# Fitting a nanobody to a YbaY family lipoprotein

How can one binder satisfy a surface that is oily in places and charged in others? This site on a YbaY family lipoprotein is mostly loops, where prolines and other nonpolar residues lie among acids and arginines. A nanobody must cover it without stranding polar groups that water would otherwise satisfy. Every structure and outcome here is a model's prediction, and none comes from experiment.

Target: MRSFLAPLVMIPALMAAACTTSPEPSSDTTEVRVTATYRERIMLPPGHTLTVRIEDVSRADAPSRVLAETRQPLDGRAPPYAVTLSVPNDEIDSRFEYAARAEIRDAAGALRFTTDTRHSVLTRGASNSADIVMVGVR

Starting nanobody: QVQLQESGGGLVQAGGSLRLSCAASGSISGIIAMGWYRQAPGKQRELVAVIEGEITYYADSVKGRFTISRDNAKNTVYLQMDSLRPEDTAVYYCNAYKYSGRYSQYWGQGTQVTVSS

The two are predicted to dock like this:
């Protein structure tokens, strides 16, 4: 009876640094992802600009307040258009209602596409994303 | 149901001129802009010029050489093409933008422009 004691040395796999990414500090902002499109199958001329806003829409009888805005030239690109907006956390109040809006203006500043329905974000159970189908206007 | 009919294309030597015409017919109420696009072999269709009311737009490559104009009585748009270059060789398409509750875009069948050296 020859007992061969080999200790099975389980090398503890030291966790590689958690997923190779440093932990981020707490963010001062919340990101809102917006995808804007329209149903028209057209090639927009040059000079069209997409504007996307996050607005406080809590008061139906008052103008909305803009919390975040981004503009991008479209340069003939077809929809959908994806943008991300950063909203400062100290501007977000859980009692208030916030909405995403998108519009397209031509080179002369004329409104060509707009948001005609409410797209709630951030609070009251709404997500931090919006999928907007804009309507063509004249 | 907008029909667009181009004419005026052809073969021309470099430095020459051509005048393209495009007549609109059918349900032309609600046309807000008309223009020209072009497509060279193996390239994407690109804007050349657009006219909306009295406002005109030109691609940078044609500014100062091409002039778009419109005859409202004939529902016809023109492209005067001067100082033509071999790189202007393409099929030229007439285009109309119409609004009637939503935007739509209509295309002609195209007219060939060939500029020889």
């Amino acid at each position: 009876m020859r007992s061969f004691l080999a200790p099975l040395v389980m090398i503890p796999a030291l966790m590689a640094a958690a997923c190779t990414t440093s932990p981020e500090p707490s963010s001062d902002t919340t990101e809102v992802r917006v995808t804007a499109t329209y149903r028209e199958r057209i090639m927009l001329p040059p000079g069209h600009t997409l504007t996307v806003r996050i607005e406080d829409v809590s008061r139906a009888d008052a103008p909305s307040r803009v919390l975040a805005e981004t503009r991008q030239p479209l340069d003939g690109r077809a929809p959908p258009y994806a943008v991300t907006l950063s909203v400062p956390n100290d501007e977000i109040d859980s009692r208030f209602e916030y909405a995403a809006r998108a519009e397209i203006r031509d080179a002369a500043g004329a409104l060509r596409f707009t948001t005609d329905t409410r797209h709630s974000v951030l609070t009251r159970g709404a997500s931090n994303s919006a999928d907007i189908v804009m309507v063509g206007v004249r | 149901q907008v029909q667009l009919q181009e004419s005026g294309g052809g073969l021309v030597q470099a430095g020459g001129s051509l005048r393209l015409s495009c007549a609109a017919s059918g349900s032309i109420s609600g046309i807000i802009a008309m223009g020209w696009y072009r497509q060279a072999p193996g390239k994407q269709r690109e804007l050349v010029a657009v006219i909306e009311g009295e406002i005109t737009y030109y691609a940078d490559s044609v500014k100062g050489r091409f002039t778009i104009s419109r005859d409202n009585a004939k529902n016809t748009v023109y492209l005067q093409m001067d100082s033509l270059r071999p790189e202007d060789t393409a099929v030229y398409y007439c285009n109309a933008y119409k609004y009637s509750g939503r935007y739509s875009q209509y295309w002609g069948q195209g007219t060939q422009v060939t500029v020889s050296s």

Numbering is sequential along each chain, with no antibody scheme. Each mutant is built from, and compared with, the best design so far, called the reference. Mutated residues belong to the binder, and the residues they touch belong to the target.

## 1. Position 102

Q: R102, in CDR3, rests against the target's E40. What does R102→K do?

A: Predicted affinity is essentially unchanged, so the reference stays. Lysine still touches E40, and binder Y97 picks up M43. Arginine's particular head group seems unnecessary here.

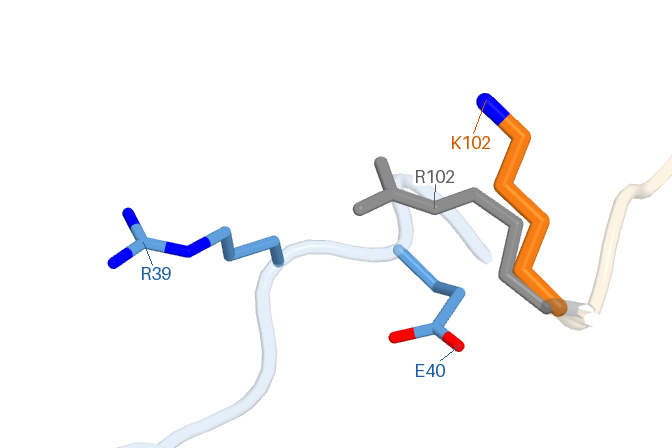
R102→K beside target R39 and E40, with the old side chain gray, the new one orange and the target blue. Here and below, any dashes link polar atoms that lie close in one sampled model; the text goes by what most predictions agree on, which may be fewer bonds.

## 2. Positions 32, 52 and 103

Q: I32 touches R138, and E52 forms a salt bridge with R112 while sitting near D106. Y103 lies against R112, F113, G136 and V137, and hydrogen-bonds to E40, R112 and V137. What follows from I32→L, E52→R and Y103→L?

A: The predicted effect is strongly negative, and no reliable pose emerges. Placing a positive charge by R112 and removing Y103's ring are both plausible causes.

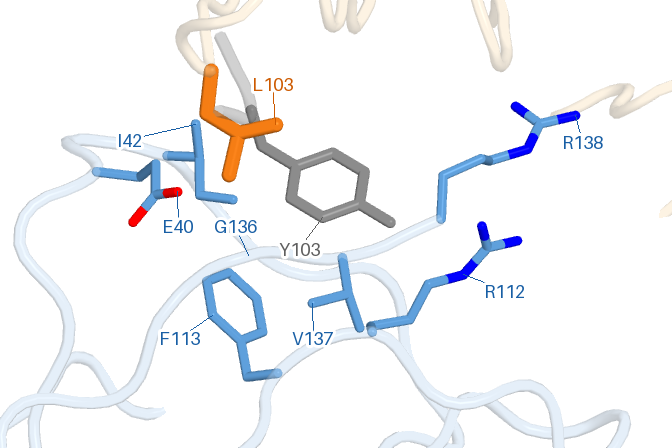
Y103→L laid onto the reference pose, near target R112, F113 and V137.

## 3. Positions 99, 103 and 104

Q: Y99 lies along G136, V137 and R138, hydrogen-bonding to the G136 backbone. Y103 shares part of that stretch, and S104 grazes I42. How do Y99→F, Y103→F and S104→T fare?

A: Predicted affinity decreases sharply, with no dependable placement. Both rings survive, which suggests a role for the lost hydroxyls, although the threonine could contribute.

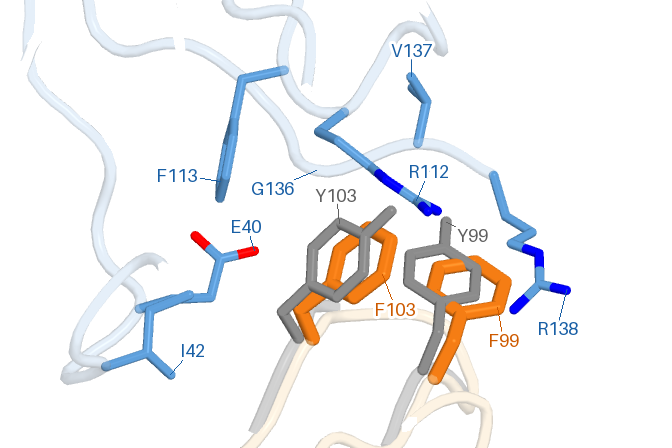
Y103→F and Y99→F laid onto the reference pose, by target G136, V137 and R138.

## 4. Positions 99, 102 and 105

Q: Y99 covers G136 to R138, R102 meets E40, and Q105 touches I42 and hydrogen-bonds to the M43 backbone. What about Y99→D, R102→H and Q105→T?

A: This is a much poorer predicted binder, and its position is uncertain. The shorter side chains at 99 and 105 may fail to reach their backbone partners.

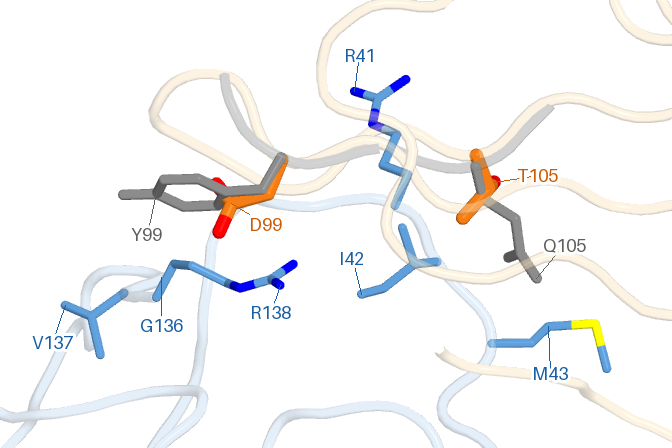
Y99→D and Q105→T laid onto the reference pose, near target I42, M43 and G136.

## 5. Position 57

Q: Y57, in CDR2, leans on A107. What happens with Y57→R alone?

A: The mutation is expected to hurt badly, leaving no credible pose. A flexible, charged chain probably makes a poor substitute for a ring against this nonpolar patch.

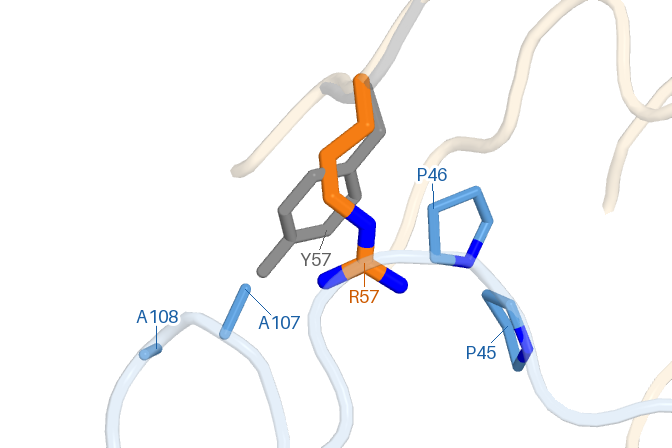
Y57→R laid onto the reference pose, beside target P45, P46, A107 and A108.

## 6. Positions 57, 97 and 104

Q: Y57 meets A107, S104 skims I42, and Y97 sits against P45 while hydrogen-bonding to the M43 backbone. What comes of Y57→R, Y97→F and S104→D?

A: Predicted affinity falls steeply, and the complex cannot be placed with confidence. Y57→R does this alone, so we learn little about its companions.

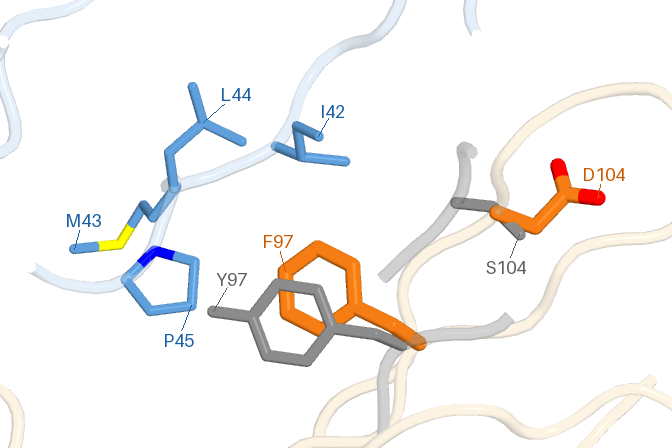
Y97→F and S104→D laid onto the reference pose, along target I42 to P45.

## 7. Positions 52, 103 and 104

Q: E52 pairs with R112, Y103 bonds to R112 and V137, and S104 brushes I42. How does the design respond to E52→Y, Y103→F and S104→A?

A: The predicted effect is large and negative, with no trustworthy pose. Losing the acid and the tyrosine hydroxyl may deprive R112 of polar partners.

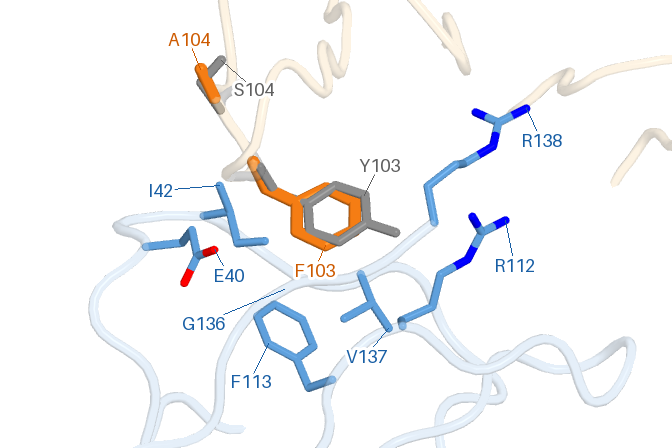
Y103→F and S104→A laid onto the reference pose, near target I42, R112 and V137.

## 8. Positions 97, 99 and 103

Q: These CDR3 tyrosines hydrogen-bond to the backbones of M43, G136 and V137, respectively. What do Y97→F, Y99→F and Y103→L do?

A: Together they are expected to hurt greatly, and no convincing arrangement appears. None of the new side chains can hydrogen-bond, a likely cost that we cannot assign to one position.

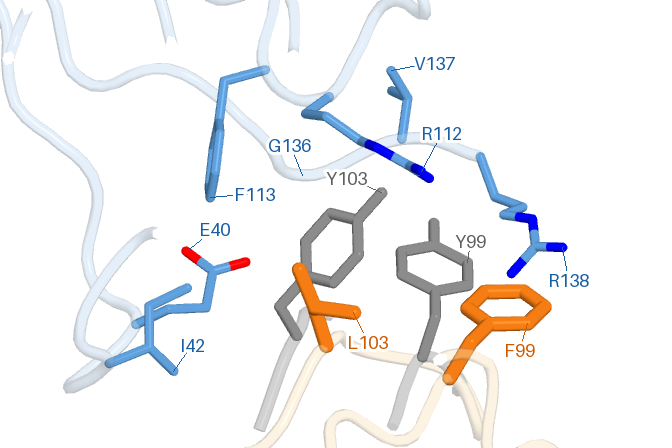
Y103→L and Y99→F laid onto the reference pose, around target F113, G136 and V137.

## 9. Position 32

Q: I32, in CDR1, touches R138. What is the effect of I32→W?

A: Predicted affinity increases, and this mutant becomes the reference. Tryptophan lies against P45, H48 and R112, and binder V50 now meets P45. Binder Y99 loses G136, and Y103 loses its backbone bond to E40. The broad indole apparently repays those losses by spanning surface that isoleucine cannot reach.

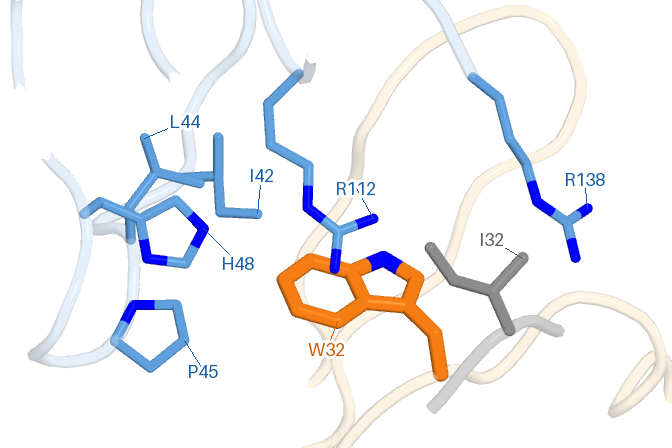
I32→W among target P45, H48, R112 and R138.

## 10. Positions 97, 102 and 103

Q: Y97 now touches P45, and R102 touches E40. Y103 nestles among E40, I42, R112, F113, G136 and V137. What about Y97→N, R102→K and Y103→R?

A: The result is a far poorer predicted binder without a reliable pose. R102→K is neutral in the starting design, so suspicion falls on the lost rings and the added charge near R112.

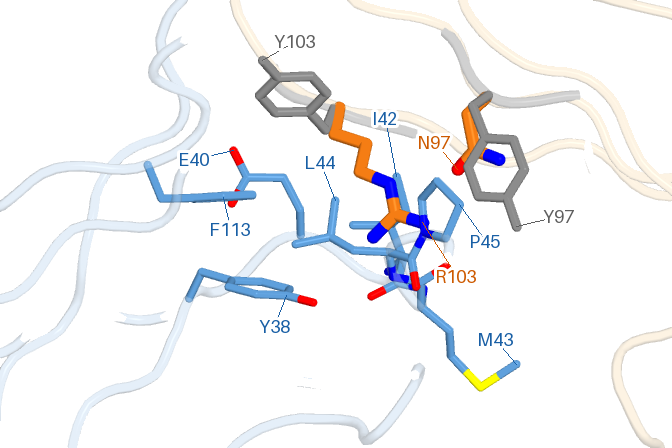
Y103→R and Y97→N laid onto the reference pose, near target E40, P45 and F113.

## 11. Position 103

Q: Y103 fills that same niche and hydrogen-bonds to the V137 backbone. What does Y103→F do by itself?

A: Predicted affinity decreases drastically, and the pose becomes uncertain. Only the hydroxyl is gone, so its hydrogen bonding probably anchors the loop. This loss could also account for mutants 3 and 7.

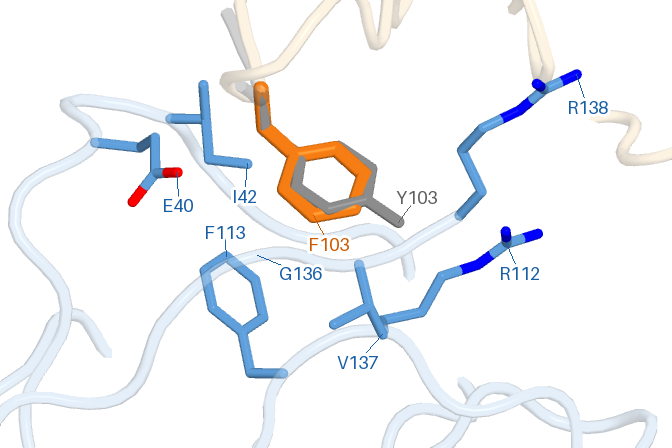
Y103→F beside target R112, F113, G136 and V137.

## 12. Positions 50, 99 and 103

Q: V50 touches P45, Y99 lies on V137 and R138, and Y103 bonds to V137. How do V50→I, Y99→N and Y103→F fare?

A: The predicted effect is severely negative, with no dependable pose. Y103→F suffices for that, leaving the other mutations unjudged.

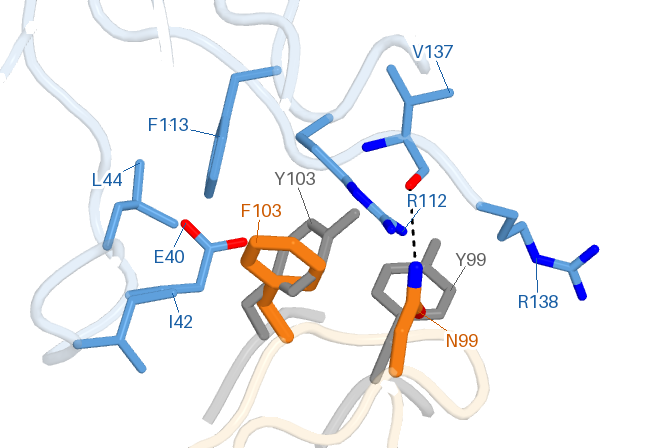
Y103→F and Y99→N near target R112, F113, V137 and R138.

## 13. Position 32

Q: W32 spans P45, H48 and R112, with R138 nearby. What follows from W32→E?

A: This mutation is expected to hurt, and the reference stays. Glutamate forms salt bridges with R112 and R138 but gives up P45 and H48. Binder Y99 regains G136, Y97 meets M43, and Y103 loses I42. Ion pairs must pay to shed water, which may make them worth less here than the indole's packing.

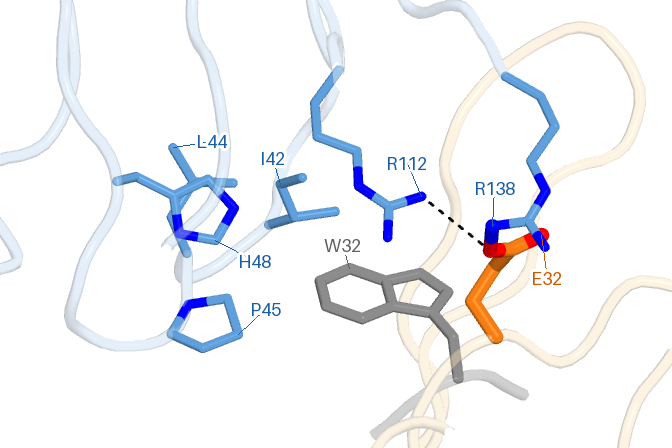
W32→E among target P45, H48, R112 and R138.

## 14. Positions 32, 52 and 102

Q: W32 covers P45, H48 and R112, E52 pairs with R112 near D106, and R102 meets E40. What do W32→I, E52→D and R102→G do?

A: Predicted affinity drops a long way. Aspartate keeps both the salt bridge and the awkward proximity to D106. Isoleucine only grazes R112 and R138, and glycine hardly reaches E40. Lost packing is the likely cost, perhaps compounded by a floppier CDR3.

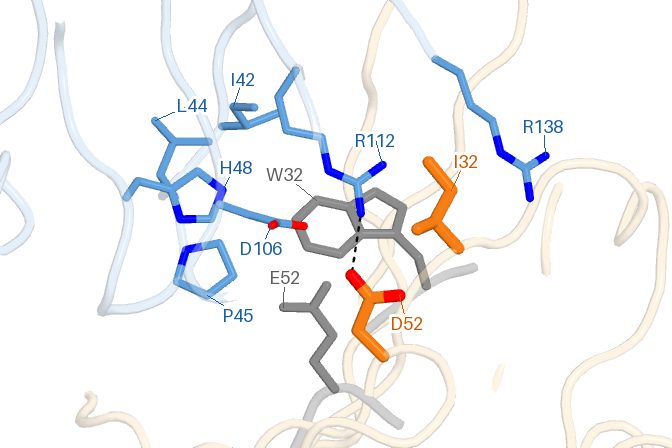
W32→I and E52→D near target P45, H48, D106 and R112.

## 15. Positions 57, 97 and 102

Q: In the reference, Y57 touches P46, Y97 touches P45, and R102 touches E40. What comes of Y57→F, Y97→W and R102→V?

A: This is a better predicted binder and becomes the reference. F57 covers P46, G47 and A107. W97 lies on L44 and P45 and hydrogen-bonds to the M43 backbone, while V102 retains E40. Binder Y103 regains bonds to E40 and R112, V50 shifts from P45 to P46, and E52 loses its salt bridge. Fuller coverage of the proline-rich loop may explain the gain, but no single mutation can claim it.

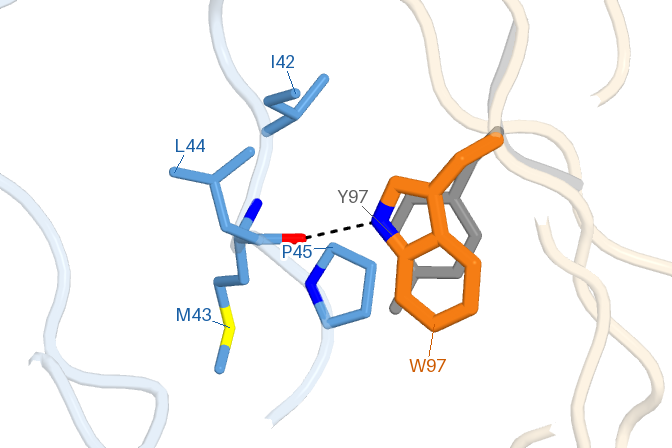
Y97→W alongside target I42, M43, L44 and P45.

## 16. Positions 97, 99 and 103

Q: W97 holds M43 to P45, Y99 lies along G136 to R138, and Y103 bonds to E40, R112 and V137. What about W97→S, Y99→E and Y103→G?

A: They are expected to hurt heavily, and no credible pose remains. Stripping out these rings probably removes much of CDR3's packing and hydrogen bonding at once.

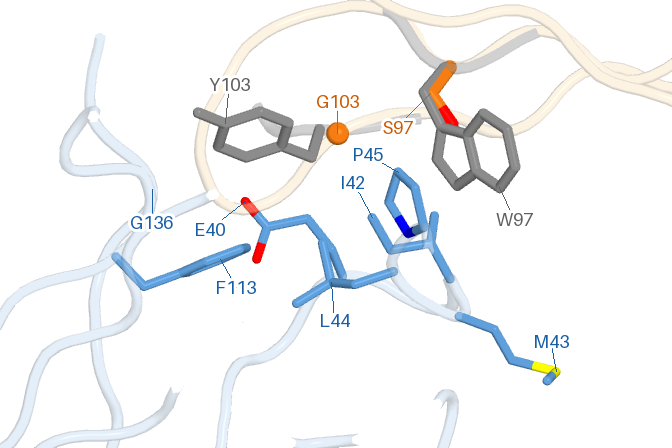
Y103→G and W97→S laid onto the reference pose, near target M43, P45 and F113.

## What this target wants

Mutant 15 is the best overall, carrying I32→W, Y57→F, Y97→W and R102→V. It is a far better predicted binder than the start, with a confidently modelled interface.

Final nanobody: QVQLQESGGGLVQAGGSLRLSCAASGSISGIWAMGWYRQAPGKQRELVAVIEGEITFYADSVKGRFTISRDNAKNTVYLQMDSLRPEDTAVYYCNAWKYSGVYSQYWGQGTQVTVSS

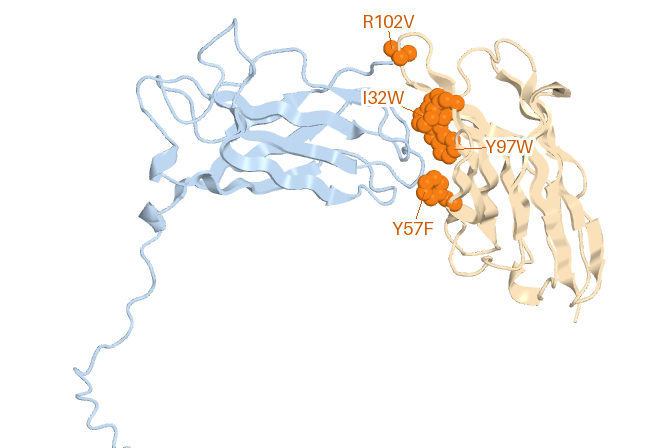
The final complex, with the target pale blue, the binder pale orange and the side chains changed from the start as orange spheres.

The predictions favor aromatic packing secured by hydrogen bonds to the target's backbone. The clearest evidence supports tyrosine at binder position 103, hydroxyl included, and tryptophan at 32, spanning target P45, H48 and R112.

The favored design also has an uncharged ring at 57 over target P46, G47 and A107, and tryptophan at 97 against L44 and P45. Binder Y99 and Q105 bond to the target's G136 and M43 backbones, though neither is tested alone. Position 102 appears tolerant, accepting lysine and, alongside other mutations, valine.

The predictions argue against removing the Y103 hydroxyl, placing arginine at 57, or trading W32's broad packing for salt bridges.